# Reading a Nanobody Interface: CDR3 Edits Against an HMA Domain

The target is an HMA domain-containing protein from Flavobacteriaceae, and the binder is a nanobody. The surface covered by the binder centers on a target strand running from L4 to G10. Beside it lie K42 and E43 on a second strand, E55 and H59 on a helix, and D70 and I71 in a loop. It is a mixed surface: greasy at I7, F9 and I71, acidic at E43, E55 and D70.

Target sequence: MEQLQTITFGVQGNCGMCKSTIEKSVNSVNGVSNSVWESEKKEIEISFNASKTNETAIHNAIAASGYRTDIVPENEEAYKNLPGCCKYTK

Starting nanobody sequence: QVQLQESGGGLVQPGGSLRLSCSASGSTSSITGRGWYRQALGKQRELVANIDSDGNIKYIDSVKGRFTISRDNAKNMVYLQMNSLKPEDTAVYFCNAEIHKNSGYRYRVKYWGQGTQVTVSS

The two are predicted to dock like this:
Amino acid sequence: MEQLQTITFGVQGNCGMCKSTIEKSVNSVNGVSNSVWESEKKEIEISFNASKTNETAIHNAIAASGYRTDIVPENEEAYKNLPGCCKYTK
Amino acid sequence: QVQLQESGGGLVQPGGSLRLSCSASGSTSSITGRGWYRQALGKQRELVANIDSDGNIKYIDSVKGRFTISRDNAKNMVYLQMNSLKPEDTAVYFCNAEIHKNSGYRYRVKYWGQGTQVTVSS
């Protein structure tokens, strides 16, 4: 059964490279159908099937790519490996 | 979690009327907005009408004067009265509910129903 939700929360990032990486990491989570990160607001909007995934898995995927969310800090090694333009102020 | 169920869709001739209903169950006390969206074949889902917790109502221009959103908070219901229907109104109609989750930070969640088909054929 499909249980569609759309969530919006904060994700740190600076630029279009950040946008591509953040969205790719989220879109790779099974059950996510769409994501859009906006650099001006530093927010991501994600549509997903709650029977296949959940908010925690999505936050963890973003953090694992090196980007801090409102509730999950970035993986430090992934952050250090980001391009210089993507190293947001912690 | 909020579960939403739409009803009231169907086939109608141009100029006809339909009334859509949407029930909400689950954790409904935090709902900050209720709305109707629609998605025509091959198009993106678009807002039709919204009513927020303060009672402020918004419609897209193409439905103003023809559609009326209303709610019954005691029954956790929201309705869309659709009059003077046109073939362009043909779409799957989805109700939604929006909740702000505040666990030391602010973010928004939209829950969606399964959709109800509205077909206006000449």
């Amino acid at each position: 059964m499909e249980q569609l939700q759309t969530i919006t929360f904060g994700v740190q990032g600076n630029c279009g490279m950040c946008k591509s990486t953040i969205e790719k990491s989220v879109n790779s989570v099974n059950g996510v159908s769409n994501s859009v990160w906006e650099s001006e607001k530093k927010e991501i909007e994600i549509s997903f099937n709650a029977s296949k995934t959940n908010e925690t898995a999505i936050h963890n995927a973003i953090a694992a790519s090196g980007y801090r969310t409102d509730i999950v800090p970035e993986n430090e090694e992934a952050y250090k490996n980001l391009p210089g333009c993507c190293k947001y102020t912690k | 979690q909020v579960q939403l169920q739409e009803s009231g869709g169907g086939l109608v001739q141009p100029g006809g009327s339909l009334r859509l209903s949407c029930s909400a169950s689950g954790s409904t006390s935090s709902i900050t907005g209720r709305g109707w969206y629609r998605q025509a074949l091959g198009k993106q889902r678009e807002l039709v009408a919204n009513i927020d917790s303060d009672g402020n109502i918004k419609y897209i221009d193409s439905v103003k004067g023809r559609f009326t959103i209303s709610r019954d908070n005691a029954k956790n219901m929201v309705y869309l009265q659709m009059n003077s229907l046109k073939p362009e109104d043909t779409a799957v109609y989805f109700c939604n509910a929006e909740i702000h989750k505040n666990s030391g930070y602010r973010y928004r969640v939209k829950y969606w129903g399964q959709g109800t088909q509205v077909t206006v054929s000449s």

Residues are numbered sequentially along each chain. Every structure here is a computed model, and the effect of each edit was judged from how favorably a structure prediction model rated the interface; nothing was measured.

In the starting model, the binder's CDR3 lies along the target strand. Binder residues R108, K110 and W112 make backbone hydrogen bonds with target T8, T6 and L4. Among the side chains, K101 forms a salt bridge with E55, R108 forms one with E43, V109 packs on I7, and Y111 packs on Q5. Y107 reaches F9 and E55, while Y105 rests on D70 and I71. This design is the first baseline.

1. Design 1 combined four CDR3 edits: R106K, R108T, V109Q and K110A. The thing to know about this set is that it is predicted to weaken the interaction with the target. T108 kept the backbone hydrogen bond to T8 and added another to that residue, but the salt bridge from R108 to E43 was gone. Q109 still packed on I7 and gained a hydrogen bond to Q5, and A110 kept its backbone bond to T6. The lost charge pairing probably mattered, though the set cannot isolate it. The baseline stayed as it was.

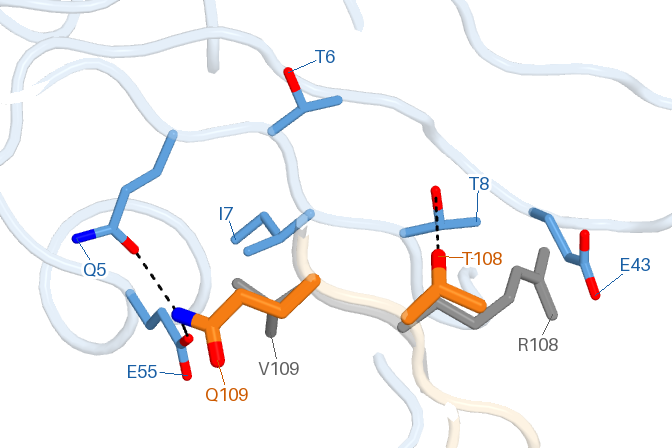
Close-up of R108T and V109Q, with the old side chains in gray, the new ones in orange and target residues, including I7, T8 and E43, in blue. These views use one predicted model apiece and draw its polar contacts as dashes; the text goes by what most predictions agree on, which may be fewer bonds.

2. Design 2 made one edit, V109P, in the middle of CDR3. V109P appears strongly detrimental to binding in the model. V109 had packed on target I7, between two binder residues whose backbones bond to the target strand. With proline, the complex was no longer placed with confidence, so no new contacts can be read. Proline's rigid ring and missing backbone N–H probably suit this strand-like stretch poorly. The edit was dropped.

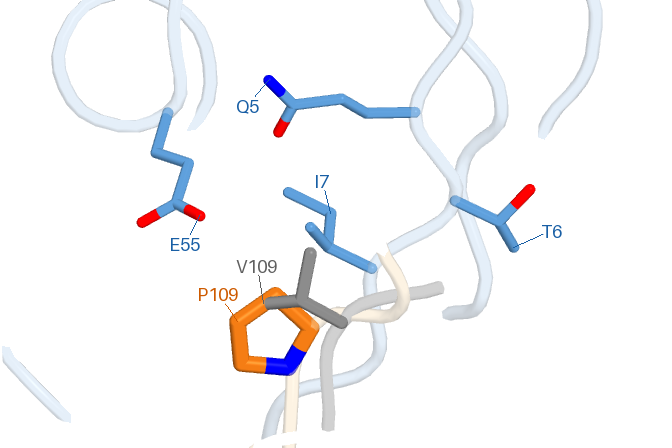
Close-up of V109P, with target residues Q5, T6, I7 and E55.

3. Design 3 replaced one aromatic residue with another, Y107W. Model output for Y107W: impaired predicted binding to the target. Y107 had packed on F9 and E55 and hydrogen-bonded to E55. W107 packed on E55 and I71 instead, losing F9 and the hydrogen bond, while neighboring Y105 lost its packing on I71. A likely reason is that tryptophan is bulkier and lacks tyrosine's hydroxyl. The baseline again stood.

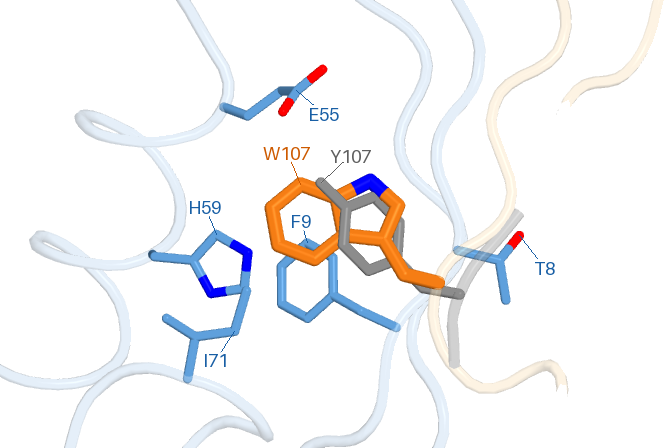
Close-up of Y107W, with target residues T8, F9, E55, H59 and I71.

4. Design 4 made the single edit N102L, near the start of CDR3. The thing to know about N102L is that it is predicted to strengthen the interaction with the target. N102 had no lasting contact; L102 made a light one with I71, while Y105 lost its packing there. Leucine's greasy side chain plausibly suits I71 better than polar asparagine, although so small a contact may not be the whole explanation. N102L was carried forward. In the new baseline, Y107 packs on T8 and F9 and hydrogen-bonds to E55 and H59, and R106 forms a salt bridge with D70.

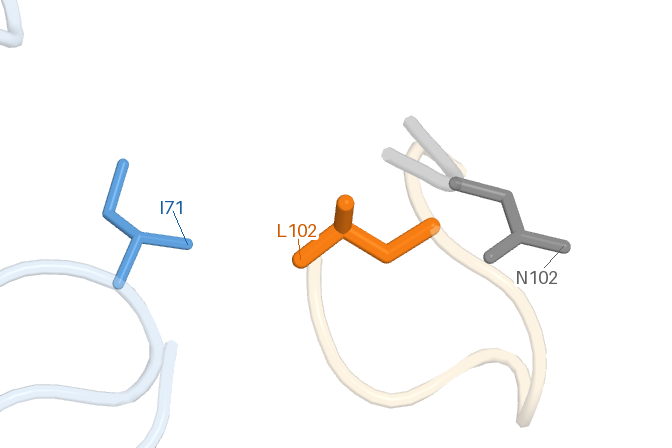
Close-up of N102L, with target residue I71.

5. Design 5 combined L102R, Y107F, V109Y and K110P. Together these edits appear severely detrimental to binding, according to the prediction. The baseline residues had supplied the light touch on I71, the Y107 contacts, the packing on I7 and the backbone bond to T6. None could be traced in the new model, whose placement was unreliable. Proline at 110 cannot offer a backbone N–H, one plausible source of trouble, but the four edits cannot be separated. None was kept.

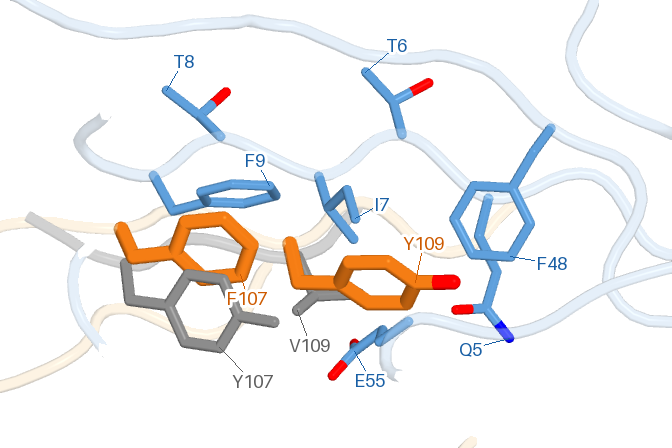
Close-up of V109Y and Y107F laid onto the earlier design's pose, with target residues including I7, F9 and E55.

6. Design 6 combined L102I, Y107E, R108I and Y111S. Model output for the set: greatly impaired predicted binding to the target. Before the change, Y107 had hydrogen-bonded to E55 and H59, R108 had paired with E43, and Y111 had packed on Q5. Afterward the binding arrangement was too uncertain to read. E107 would put a negative charge near acidic E55, and I108 cannot replace arginine's positive charge, so electrostatics may have contributed. The baseline was unchanged.

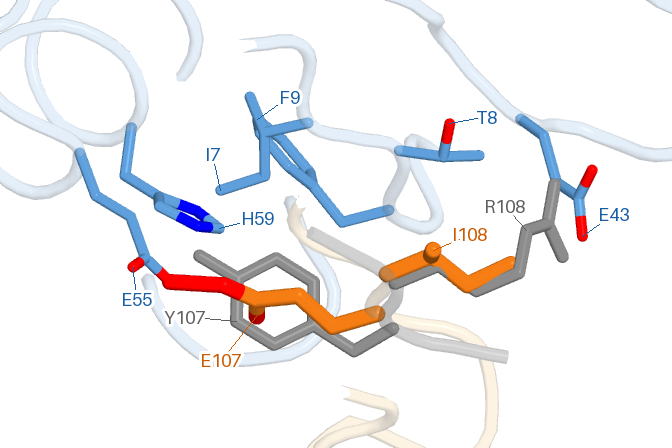
Close-up of Y107E and R108I, with target residues including F9, E43, E55 and H59.

7. Design 7 combined K101T, L102I, Y107F and V109I. The thing to know about this combination is that it is predicted to weaken the interaction with the target. T101 lost the salt bridge to E55, and I102 lost the light touch on I71. F107 still packed on F9 but not T8, and its hydrogen bonds to E55 and H59 disappeared. I109 kept its packing on I7. The lost polar and charged contacts are the likelier cause, with no single edit isolated. All four were set aside.

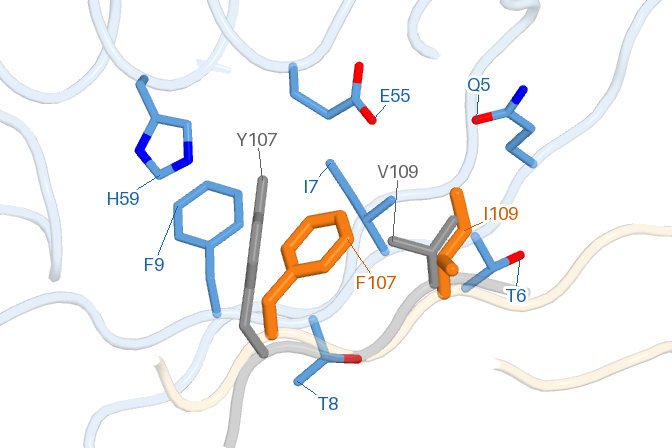
Close-up of Y107F and V109I, with target residues including I7, F9, E55 and H59.

8. Design 8 combined R106Y, Y107E, R108H and Y111R. As a set, these edits appear highly detrimental to binding in the model. They replaced the R106 salt bridge with D70, the Y107 contacts, the R108 salt bridge with E43 and the Y111 packing on Q5. No dependable placement emerged to show what took their place. Removing arginine's charge opposite D70 may have hurt, but the blame cannot be divided. The baseline remained.

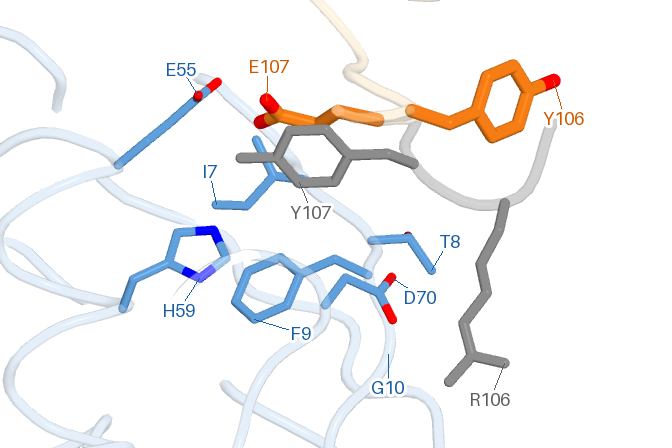
Close-up of R106Y and Y107E laid onto the earlier design's pose, with target residues including F9, E55, H59 and D70.

9. Design 9 combined R106E, Y107Q, R108S and Y111R. Model output for this group: greatly impaired predicted binding to the target. The same four baseline positions were altered as in design 8, and again the complex could not be positioned reliably. E106 would face D70 with like charge where R106 had offered the opposite one, a plausible penalty among several changes. Nothing was carried forward.

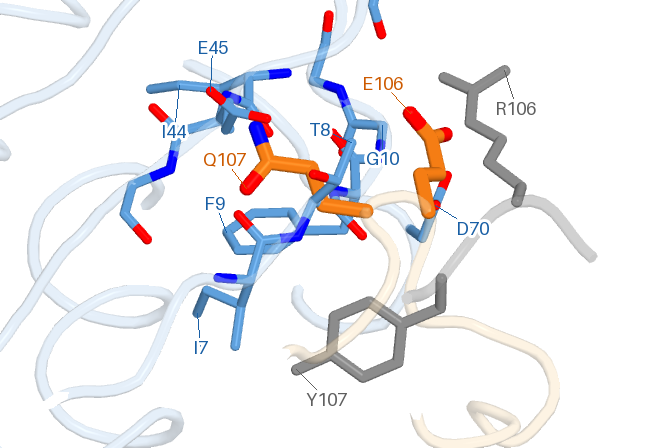
Close-up of Y107Q and R106E laid onto the earlier design's pose, with target residues including F9, K42 and D70.

10. Design 10 combined G33S in CDR1, N56I in CDR2, and K101R and Y105K in CDR3. The thing to know about this group is that it is predicted to strengthen the interaction with the target. R101 kept the salt bridge to E55 and also packed against it, consistent with arginine's larger charged group. Positions 33, 56 and 105 had no lasting target contact before or after, so their contributions remain unexplained. All four edits joined the baseline, in which Y107 now packs on F9, E55, H59 and I71 and keeps its hydrogen bonds to E55 and H59.

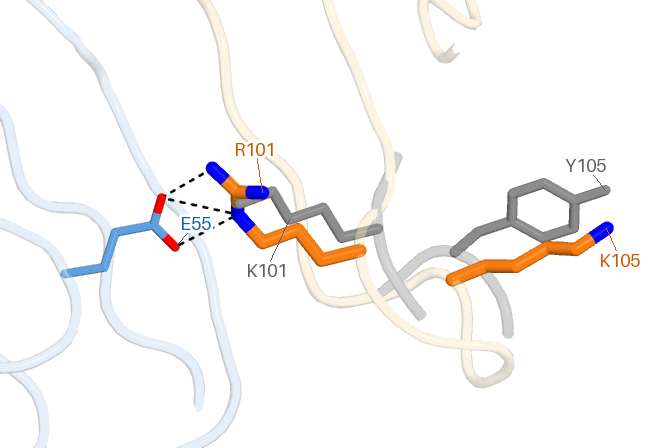
Close-up of K101R and Y105K, with target residue E55.

11. Design 11 combined L102M, Y107H, R108Q and Y111T. Together they appear severely detrimental to binding, by the model's estimate. The baseline's broad Y107 contacts, R108 salt bridge and Y111 packing could not be recovered from an uncertain prediction. Neutral glutamine cannot form arginine's salt bridge with E43, which may be part of the reason. The baseline held.

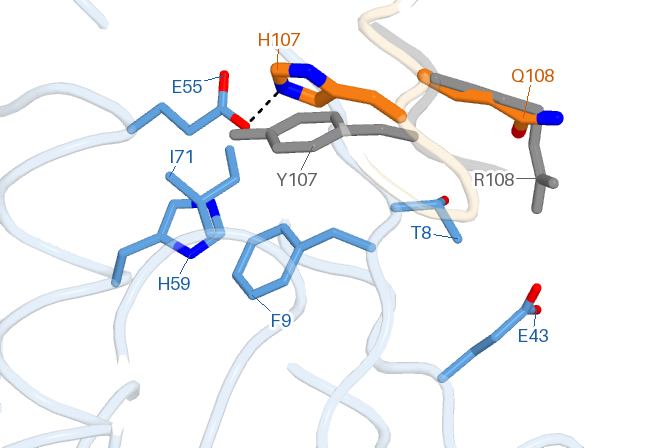
Close-up of Y107H and R108Q, with target residues including F9, E43, E55 and H59.

12. Design 12 made one edit in CDR2, D54G. Model output for D54G: essentially unaltered predicted binding to the target. Neither aspartate nor glycine made a lasting target contact, which fits an outcome of little change. The edit was not adopted.

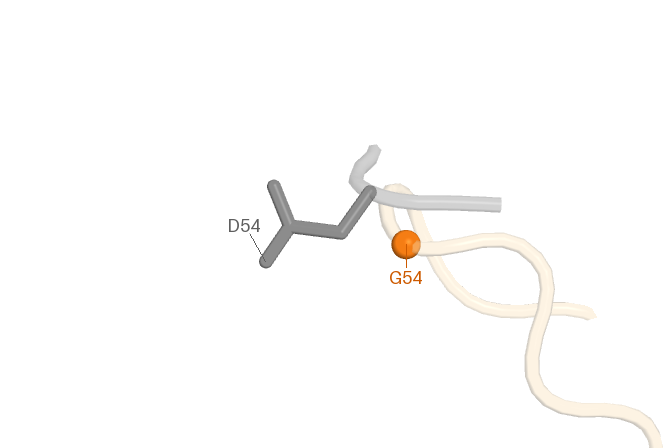
Close-up of D54G, where no target residue is near enough to be drawn.

13. Design 13 combined Y107R, R108L, K110R and Y111D. The thing to know about this set is that it is predicted to weaken the interaction with the target severely. The baseline had Y107 on F9 and I71, R108 paired with E43, K110's backbone bonded to T6, and Y111 on Q5. The altered complex had no trustworthy placement. L108 cannot supply the charge that E43 had met, a possible factor among four. The baseline stayed in place.

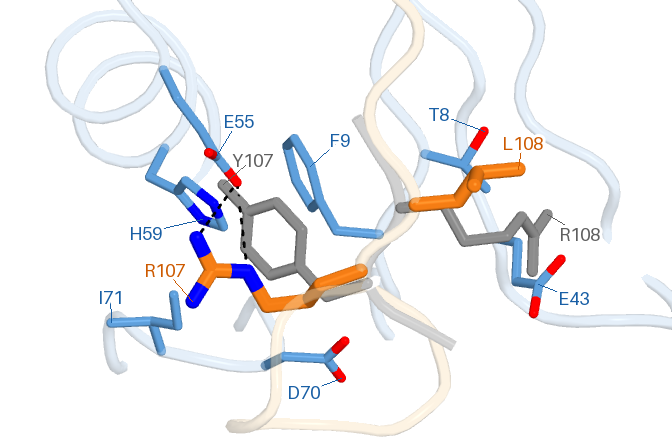
Close-up of Y107R and R108L, with target residues including F9, E43, E55 and D70.

14. Design 14 combined L102A, R106G, Y107F and R108K. The set appears strongly detrimental to binding in the prediction, and here the contacts can be read. G106 lost R106's salt bridge with D70, its packing on E43 and its hydrogen bonds to the backbone of K41 and K42. F107 packed on F9, D70 and I71 but lost both hydrogen bonds. K108 kept the backbone bond to T8 without the salt bridge to E43, A102 lost its touch on I71, and W112 regained a backbone bond to L4. Glycine's lack of a side chain is a likely contributor, not an isolated cause. The edits were discarded.

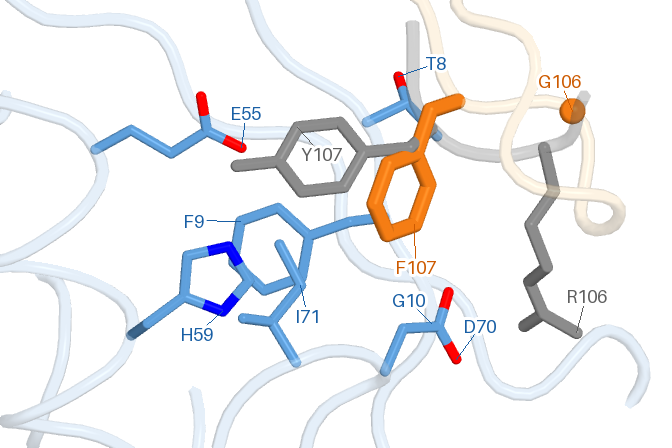
Close-up of Y107F and R106G, with target residues including F9, E55, H59 and D70.

15. Design 15 made the conservative edit I99V at the start of CDR3. Model output for I99V: nearly unaltered predicted binding to the target. Neither side chain kept a lasting target contact, and both are greasy and similar in size, so little change is unsurprising. The baseline was retained.

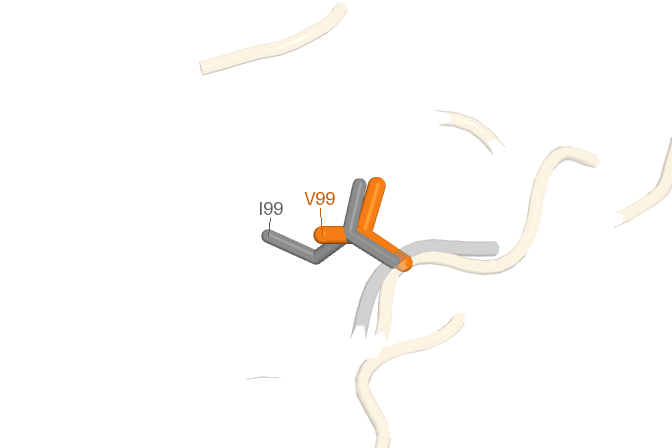
Close-up of I99V, where no target residue is near enough to be drawn.

16. Design 16 combined L102G, Y107K, R108Y and Y111I. The thing to know about these edits is that together they are predicted to weaken the interaction with the target greatly. They removed the side chains that had touched I71, spanned F9 to H59, paired with E43 and packed on Q5. The resulting placement was too doubtful to show replacements. K107 lacks tyrosine's aromatic ring, which may matter beside F9, but the effects cannot be separated. None was accepted.

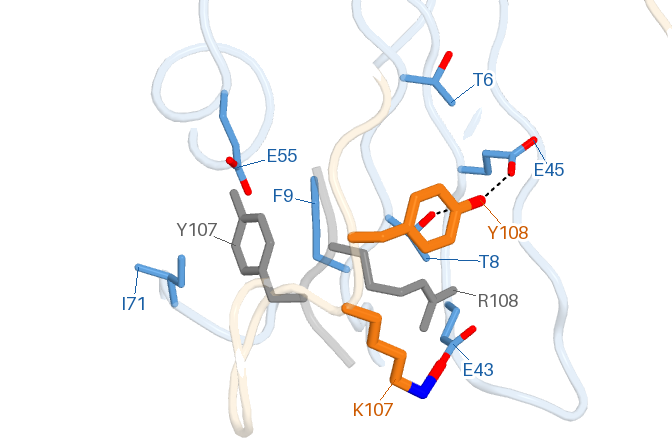
Close-up of Y107K and R108Y, with target residues including F9, E43, E55 and I71.

17. Design 17 made the single edit Y107L. Y107L appears detrimental to binding, according to the model. L107 still packed on F9 and I71, but the packing on E55 and H59 and the hydrogen bonds to both disappeared. Elsewhere, binder Q114 gained packing on M1. Leucine is greasy but has neither an aromatic ring nor a hydroxyl, which probably explains the loss. The baseline was left unchanged.

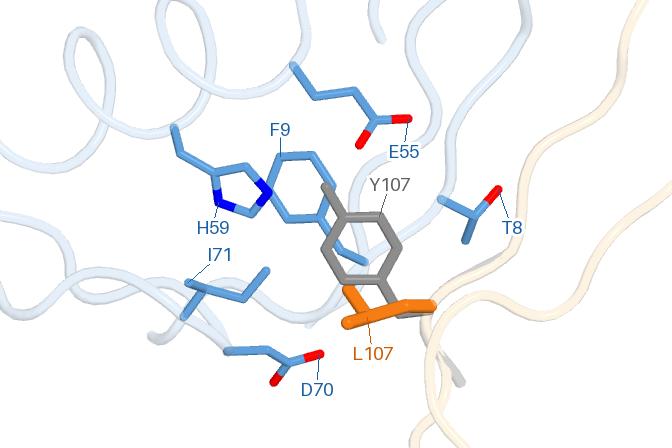
Close-up of Y107L, with target residues including F9, E55, H59 and I71.

The best design overall was therefore the one reached at design 10, carrying N102L, G33S, N56I, K101R and Y105K. It was predicted to be far better than the start, though the model's confidence in its interface was only moderate.

Final nanobody sequence: QVQLQESGGGLVQPGGSLRLSCSASGSTSSITSRGWYRQALGKQRELVANIDSDGIIKYIDSVKGRFTISRDNAKNMVYLQMNSLKPEDTAVYFCNAEIHRLSGKRYRVKYWGQGTQVTVSS

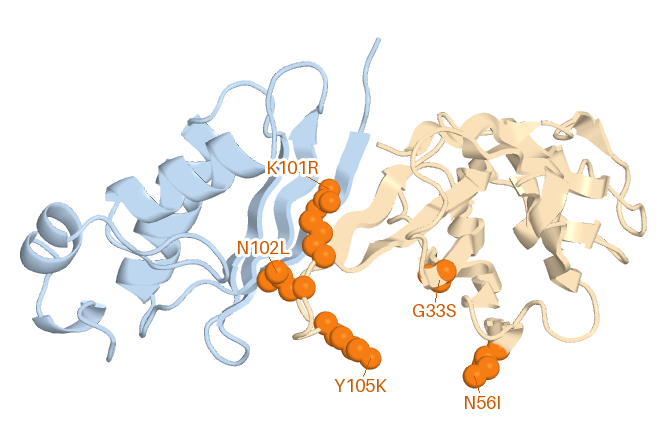
The whole final complex, with the target in pale blue, the binder in pale orange and the side chains that differ from the start as orange spheres.

**What this target wants from a binder**

The predictions favor a CDR3 that lies along the L4–G10 strand and uses its side chains to reach the acidic and greasy patches around it. Position 107 is the clearest case. Tyrosine combines packing on F9 with hydrogen bonds to E55 and H59, and tryptophan and leucine, each tested alone, were both predicted to be worse. Every other replacement there came in a losing set.

Positive charge is favored at 101, 106 and 108, opposite E55, D70 and E43. Arginine is the best-supported choice at each, but the evidence comes from combined edits. At 102, leucine was favored over asparagine when tested alone; other residues there appeared only in losing sets. At 109, a greasy side chain suits I7, and proline should be avoided. Isoleucine kept that packing, but its own effect is unknown. Tyrosine at 111 packs on Q5, and every set that replaced it was predicted to be far worse, without proving that this position was responsible.

Positions 54 and 99 tolerated the single changes tried, consistent with their lack of target contacts. The gains that came with edits at 33, 56 and 105 remain unassigned, and testing each alone would show whether any of them matters.